# A minibinder for a bdelloid EF-hand domain-containing protein

Target, an EF-hand domain-containing protein from Bdelloidea: MSSANEAANALPSNFDMNGLSKALSNPIQAFSMLDKNGDGRVTKEDLQSLLEQFGINGMAAKILSKYIFKQLDANGNGTIEPSDLVNAKGILSSLFKMKQGGGGF

Starting binder: DNAEENYSPAQLAERIRRFRIYLGMFYRLLRMLRRLTIRAMRAGDRRNVAIYYFFFRGVEAFAEFLEEVIEVLEERKRRKEAAEAQ

A model of the two together, with the target as the first chain:
């Protein structure tokens, strides 16, 4: 709530959404941009850097990367290991949660 | 905080319109990432499942955050419209 209020002030209207969408259309290559040392770990700084590359400025990038890490960092250690996300129960439930908005598949 | 007082209702409407376009692009991306994740699960490709699902969860979180930002902007716009209508 308060972080959304701060982001509304800091988030630019015209960040490079087309570039971000294009980069994520090849997710394997996009992950290699985040996991530069190849150890399968993504730090908050890696995510912040990626957001800044697409025009989300330093303050907004900090707020957003913190928010995303809060959602995804199951260990609370400041890194995300994608293999840990898959080991969590409910991957199928999570994938189909977005259909609850009436999308119909 | 004081930045919101510098925006007119029309300027806020334009920011909201643009962010809603981005949100639509995120939802298309989520559908693609879901499809890729399921395809990789069927193939038994554990590494690709982990990567596709990581991005699915990350984009989902970003979209949720953007929805909250839009709600803040809508409230600011309503307040400014009420003040100008007096």
């Amino acid at each position: 709530m308060s972080s959304a209020n701060e982001a509304a002030n800091a988030l630019p209207s015209n960040f490079d959404m087309n570039g971000l969408s294009k980069a994520l259309s090849n997710p394997i290559q996009a992950f290699s941009m985040l996991d530069k040392n190849g150890d399968g770990r993504v730090t908050k700084e890696d995510l912040q850097s990626l957001l800044e590359q697409f025009g989300i400025n330093g303050m907004a990038a900090k707020i957003l990367s913190k928010y995303i890490f809060k959602q995804l960092d199951a260990n609370g250690n400041g890194t995300i290991e994608p293999s840990d996300l898959v080991n969590a129960k409910g991957i199928l439930s999570s994938l189909f949660k977005m259909k609850q908005g009436g999308g119909g598949f | 905080d004081n930045a919101e007082e510098n925006y007119s209702p029309a300027q806020l409407a334009e920011r909201i319109r643009r962010f809603r376009i981005y949100l639509g692009m995120f939802y298309r991306l989520l559908r693609m990432l879901r499809r890729l994740t399921i395809r990789a699960m069927r193939a038994g490709d554990r590494r690709n499942v982990a990567i596709y699902y990581f991005f699915f969860r990350g984009v989902e979180a970003f979209a949720e955050f953007l929805e909250e930002v839009i709600e803040v902007l809508e409230e600011r716009k309503r307040r400014k419209e009420a003040a100008e209508a007096q």

All structures and binding outcomes here are computed predictions, with no experiment behind them.

## Val72→Ala

Predicted binding is essentially unchanged, and the swap is not kept. On the binder's second helix, Val72 rests against target Ala4, Asn5 and Ala8. Alanine reaches only Ala4, while binder Val69 picks up target Ala7, so the extra bulk of valine appears dispensable.

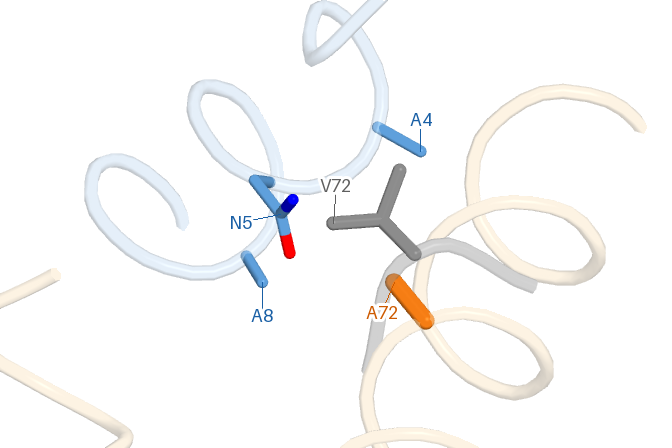
Val72→Ala beside target Ala4, Asn5 and Ala8, with the old side chain gray, the new one orange and target residues blue. Each close-up shows one of several predicted models, with close polar atoms joined by dashes; the text follows the consensus of the predictions, so the two can differ.

## Phe54→Lys

This swap is predicted to weaken binding severely and is dropped. Binder Phe54, on the second helix, fills a hydrophobic pocket of target Phe31, Leu34, Val42, Leu72, Ile80, Pro82 and Leu85. The lysine variant cannot be placed reliably, probably because it trades a well-enclosed ring for a charge that is costly to bury.

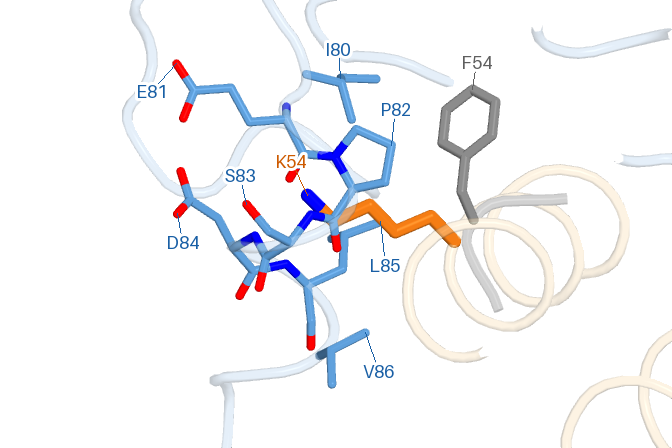
Phe54→Lys laid onto the earlier design's pose, with target Ile80 through Val86.

## Tyr22→His + Phe54→Tyr + Phe65→Trp

The variant is far inferior by the score and is discarded. Before the swaps, first-helix Tyr22 hydrogen-bonds to the target's Ser13 backbone and lies against its Phe15 and Met17. Binder Phe54 occupies its pocket, and binder Phe65 covers a patch including target Ile63, Leu64 and Tyr67. No dependable complex emerges afterward. A hydroxyl buried at position 54 could be responsible, but so could the shorter histidine or bulkier tryptophan.

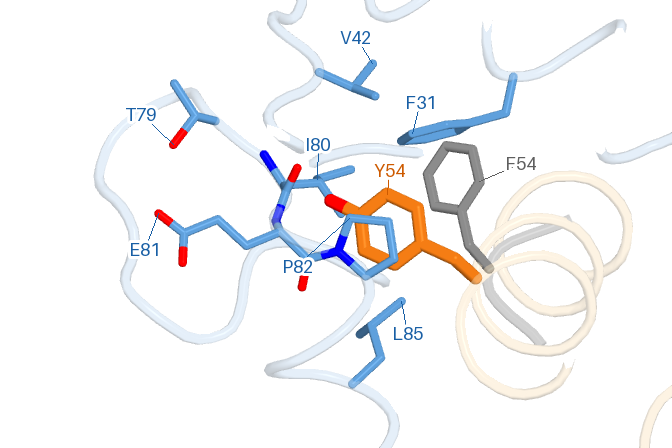
Phe54→Tyr laid onto the earlier design's pose, with target residues including Phe31, Val42, Ile80 and Leu85.

## Arg15→Lys + Ala61→Glu + Val72→Phe

This combination is a much poorer predicted binder, so the starting design stays. Binder Arg15 hydrogen-bonds to target Ser13 and the backbone of Ala8 and Leu11, a network lysine would struggle to reproduce. Binder Ala61 sits against target Ile68 and Gln71, where glutamate adds bulk and charge, and phenylalanine might crowd the target helix beside binder position 72. The variant's pose is too uncertain to read, and no single swap can be blamed.

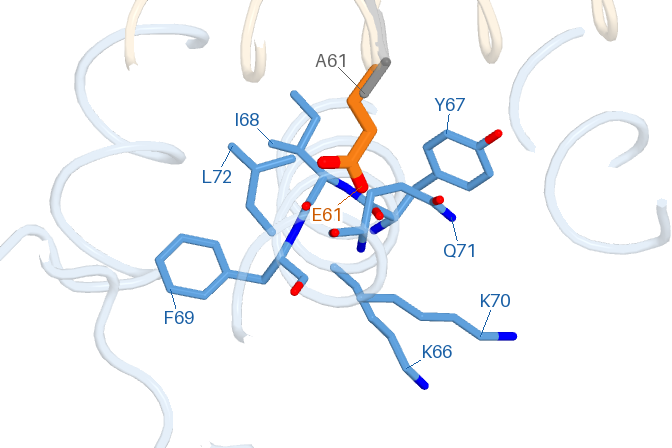
Ala61→Glu laid onto the earlier design's pose, with target Lys66 through Leu72.

## Glu67→Arg

The swap is predicted to improve binding and gives a new best design so far. Neither side chain at this second-helix position holds a lasting contact with the target. Elsewhere, binder Tyr27, Leu30 and Phe56 gain target Phe105, the latter two leaving Met98, and binder Asn48 loses target Ile28. The charge reversal may act indirectly, but the contacts do not show how.

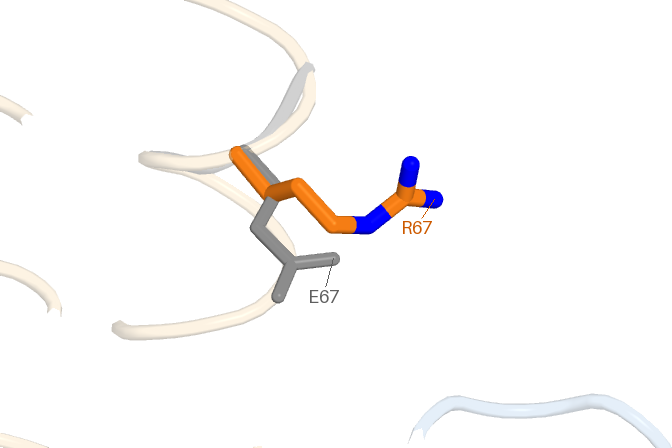
Glu67→Arg, with no target residue near enough to be drawn.

## Met41→Leu

The score is about level, and methionine stays. From the binder's first helix, Met41 lies against target Ile91 and Leu92, whereas leucine only grazes Leu92 and Leu95. Binder Leu30 and Phe56 regain target Met98, and Phe56 loses Phe105. Close contact at position 41 seems to matter little.

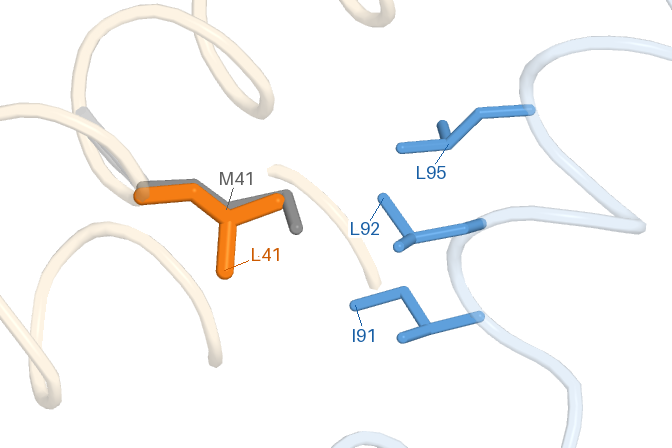
Met41→Leu near target Ile91, Leu92 and Leu95.

## Leu33→Tyr

This variant is superior by the score and becomes the best design so far, carrying Arg67 along. On the binder's first helix, tyrosine keeps leucine's contact with target Pro27 and adds a hydrogen bond to the backbone of target Leu24. Binder Glu68 also gains a hydrogen bond to target Tyr67, though some first-helix contacts lapse. The likely advantage is a ring that covers proline while delivering a hydroxyl to the backbone.

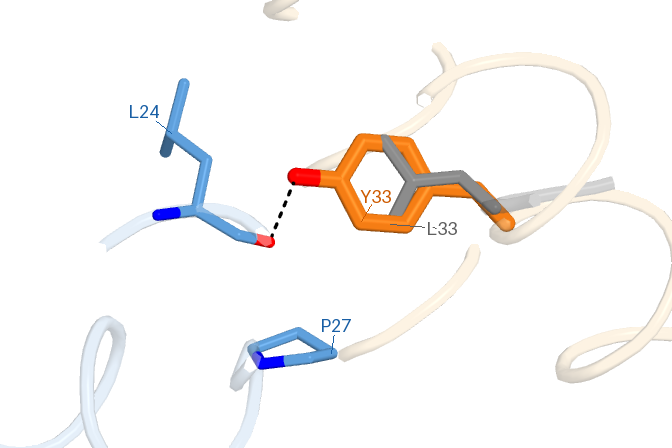
Leu33→Tyr with target Leu24 and Pro27.

## Arg46→Lys

Predicted binding holds steady, and the swap is not adopted. Arg46, on the binder's second helix, hydrogen-bonds to target Asn87, while lysine finds no consistent partner. That bond apparently contributes little, as is common where water can take a partner's place.

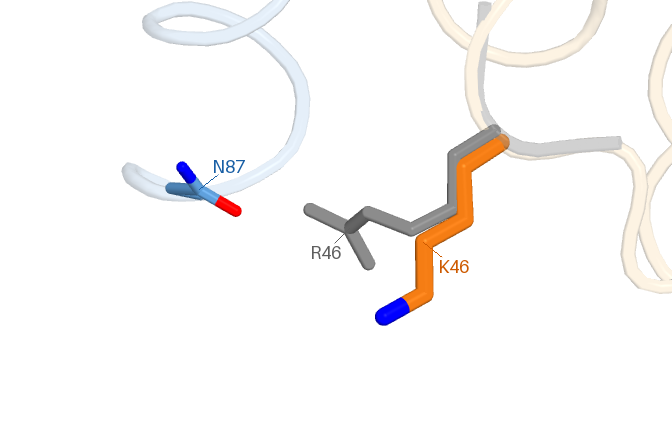
Arg46→Lys beside target Asn87.

## Arg18→Gln

The swap is predicted to impair binding and is set aside. Both side chains at this first-helix position merely brush target Ser13, and farther away binder Phe62 loses target Leu20. Losing the positive charge may matter, but the local contacts offer no explanation.

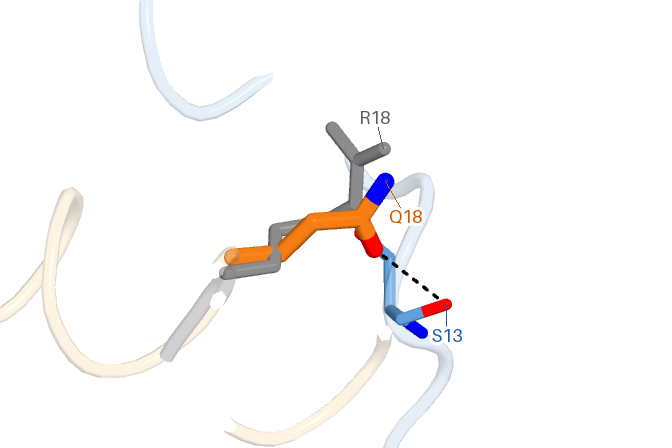
Arg18→Gln beside target Ser13.

## Met32→Phe + Glu60→Asp + Phe65→Tyr

Together these leave the score about where it was, and none is kept. Binder Phe32 meets target Ser25 as methionine did, and binder Tyr65 preserves the contacts with target Ala7, Ile63, Leu64 and Tyr67. Binder Asp60 forms a salt bridge with target Lys97, where glutamate had no regular partner. The bridge brings no net benefit, though the other swaps could mask one.

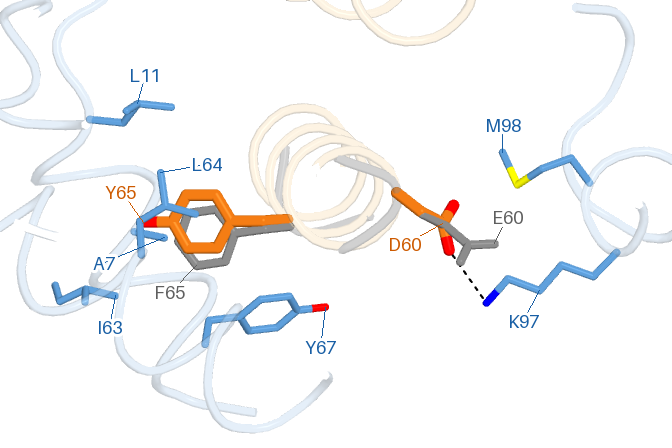
Phe65→Tyr and Glu60→Asp, with target residues including Ile63, Leu64, Tyr67 and Lys97.

## Phe26→Tyr

Binding is predicted to weaken sharply, so the swap is rejected. First-helix Phe26 sits against target Met17, while tyrosine only skims Met17, Leu20, Ser21 and Leu24. Binder Phe62 also loses target Leu20 and Ile56. The added hydroxyl probably fits badly in this largely nonpolar space and loosens the neighboring packing.

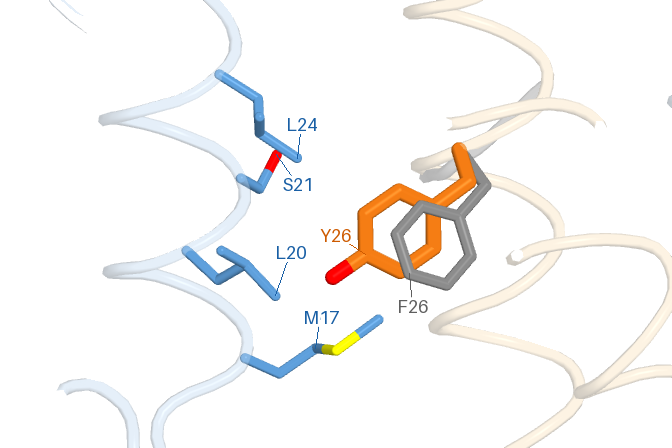
Phe26→Tyr among target Met17, Leu20, Ser21 and Leu24.

## Ile51→Met

The variant is a poorer predicted binder and goes no further. Ile51, on the binder's second helix, touches target Ile28 and Phe31. Methionine shifts to Pro27 and Ile28, leaving Phe31, and binder Tyr52 loses target Ile28. Branched isoleucine may fit this surface better than a flexible, unbranched chain.

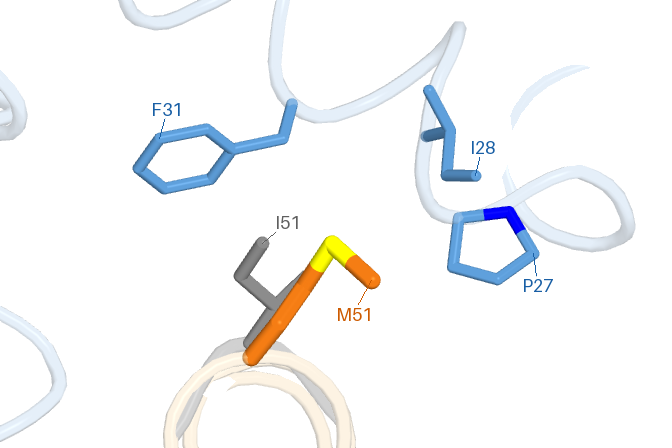
Ile51→Met with target Pro27, Ile28 and Phe31.

## Leu30→Phe + Ile51→Val + Arg67→Trp

This set is markedly inferior by the score and is dropped. Binder Phe30 and Trp67 reach target Phe105 and Gly103 respectively, where their predecessors had no persistent contact. Binder Val51 keeps target Phe31 but loses Ile28, and binder Arg34 loses target Phe96 and its hydrogen bond to the Leu95 backbone. New contacts with the target's tail seem not to offset the losses, including removal of Arg67, but the swaps cannot be separated.

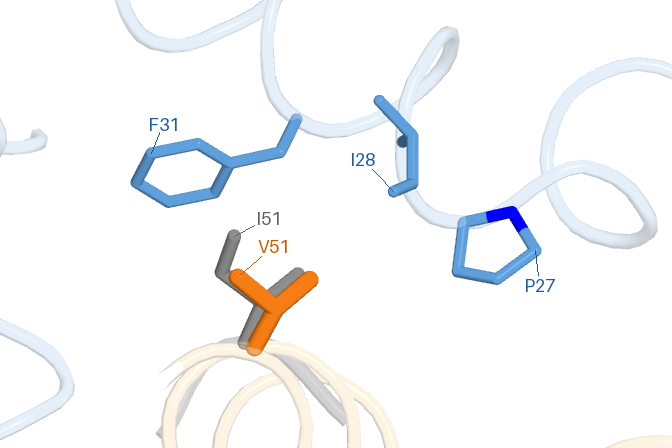
Ile51→Val with target Pro27, Ile28 and Phe31.

## Gly58→Ala

The swap is predicted to impair binding greatly, and glycine stays. At this second-helix position, both residues make only glancing contact with target Ile68 and Leu72. Farther off, binder Phe19 loses target Ser13, and binder Arg76 loses its hydrogen bond to the target's Asn5 backbone. Even a methyl group may hinder close approach, although the local contacts do not account for so large a drop.

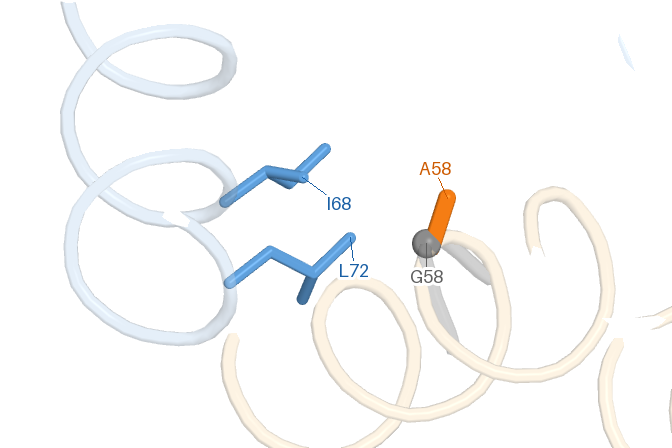
Gly58→Ala near target Ile68 and Leu72.

## Leu29→Asn

This variant is a far poorer predicted binder and is not retained. Leu29, on the binder's first helix, nestles against target Leu24 and Ser25, whereas asparagine makes only faint contact with these and Ser21. The hydrogen bond from binder Glu68 to target Tyr67 also disappears. A polar amide is presumably a poor substitute for leucine against the target's Leu24.

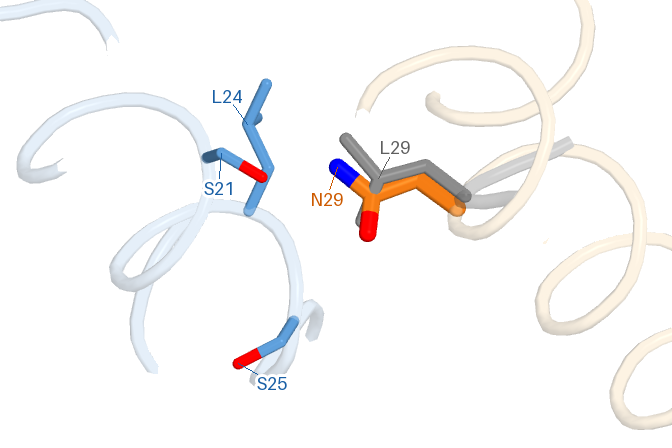
Leu29→Asn with target Ser21, Leu24 and Ser25.

## Phe26→Leu

The score hardly moves, and the best design so far keeps phenylalanine. Binder Leu26 maintains the contact with target Met17, although binder Phe62 loses target Ile56. Set beside the tyrosine variant, this suggests that position 26 needs a nonpolar side chain but not necessarily a ring.

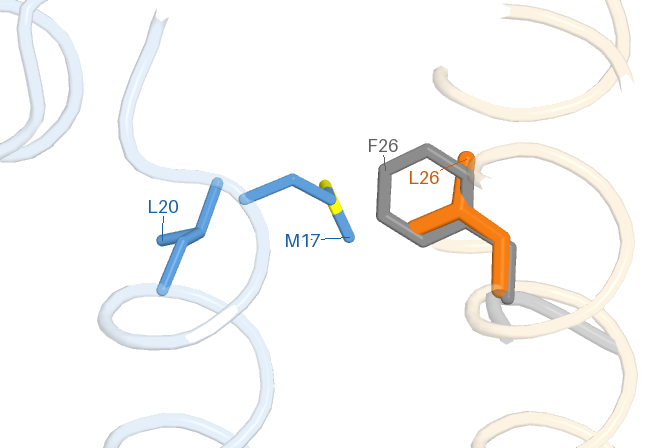
Phe26→Leu beside target Met17 and Leu20.

## Glu4→Met + Tyr53→Val + Phe62→Arg

These swaps are predicted to weaken binding drastically, and all are discarded. Glu4, in the binder's opening loop, touches target Asn9. Binder Tyr53 hydrogen-bonds to target Ser94 and spans Leu85, Val86, Ile91 and Leu95, while binder Phe62 sits among target Leu20, Ile56 and Leu64. The variant yields no trustworthy placement. Shrinking the tyrosine and putting a charge among hydrophobic residues are both plausible causes, though neither is tested alone.

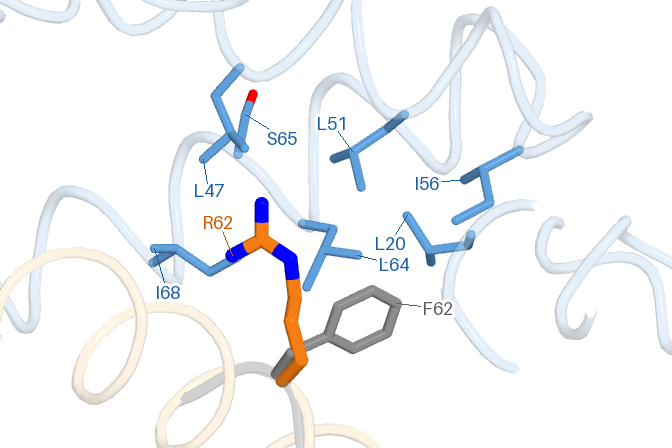
Phe62→Arg laid onto the earlier design's pose, with target residues including Leu20, Leu51, Ile56 and Leu64.

## Leu66→Phe

The swap is inferior by the score and is left behind. Second-helix Leu66 only grazes target Leu11, while phenylalanine presses against both Leu11 and Phe15. Binder Val72 meanwhile loses target Ala8. The ring may nudge the target's N-terminal segment out of place, so added contact need not mean a better fit.

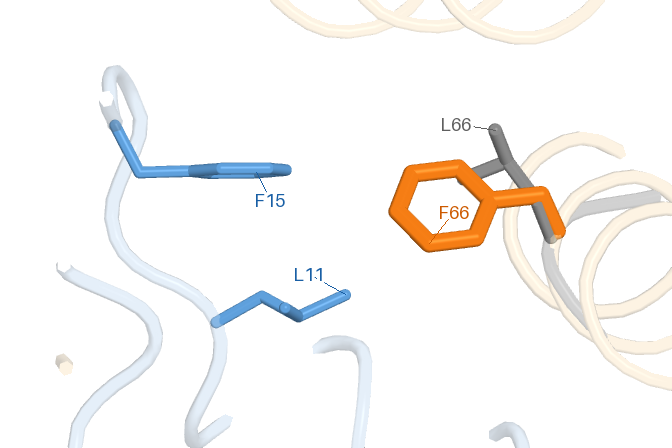
Leu66→Phe with target Leu11 and Phe15.

## Tyr52→Asn + Glu60→Arg + Leu73→Ala

This combination is predicted to strengthen binding and is carried forward. All lie on the binder's second helix. Asn52 keeps target Pro27 but gives up Ile28, and Ala73 lacks leucine's contact with target Ala8. Arg60 hydrogen-bonds to the side chain and backbone of target Ser94, which glutamate did not engage, and binder Glu5 gains a backbone hydrogen bond with target Asn9. Arginine's reach is an attractive explanation, but no variant isolates it.

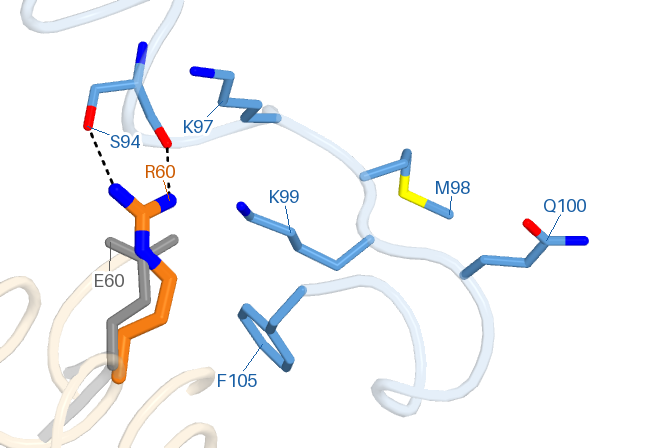
Glu60→Arg with target residues including Ser94, Lys97, Met98 and Phe105.

## The overall best design

The best design combines Leu33→Tyr, Tyr52→Asn, Glu60→Arg, Glu67→Arg and Leu73→Ala. It is far superior to the starting design by the score, and its interface is modelled with confidence.

Final binder: DNAEENYSPAQLAERIRRFRIYLGMFYRLLRMYRRLTIRAMRAGDRRNVAINYFFFRGVRAFAEFLREVIEVAEERKRRKEAAEAQ

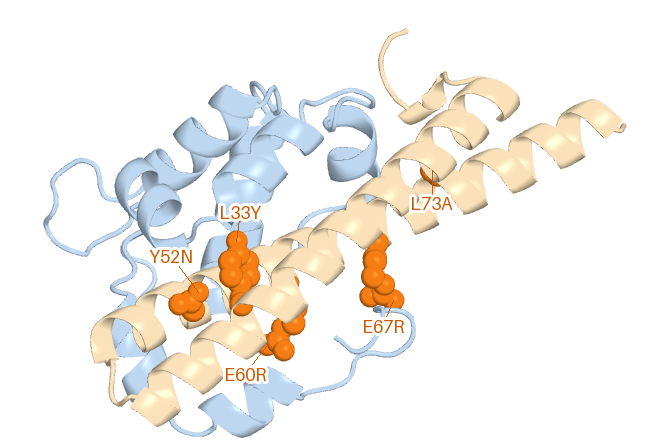
The final complex, with the target pale blue, the binder pale orange and side chains that differ from the start as orange spheres.

## What this target wants from a binder

The predictions favor a hydrophobic face spread over two helices. Binder Phe54 fills the pocket around target Phe31, Ile80 and Leu85, flanked by binder Tyr53 and Phe55. Binder Phe62 and Phe65 cover the region around target Leu64. Of these, only position 54 is tested alone. The binder also does best with leucine at 29, isoleucine at 51, glycine at 58, and phenylalanine or leucine at 26.

Around that core, the models favor side chains that hydrogen-bond to the target's backbone: binder Tyr33 to Leu24 and, on evidence from combined swaps only, binder Arg15 to Ala8 and Leu11 and binder Arg60 to Ser94. Arginine is also preferred at binder positions 18 and 67, for reasons the contacts leave unclear. Positions 41, 46 and 72 tolerate the conservative swaps tried.

The predictions argue against a charge at binder position 54, polar groups at 26 and 29, and extra bulk at 58 and 66.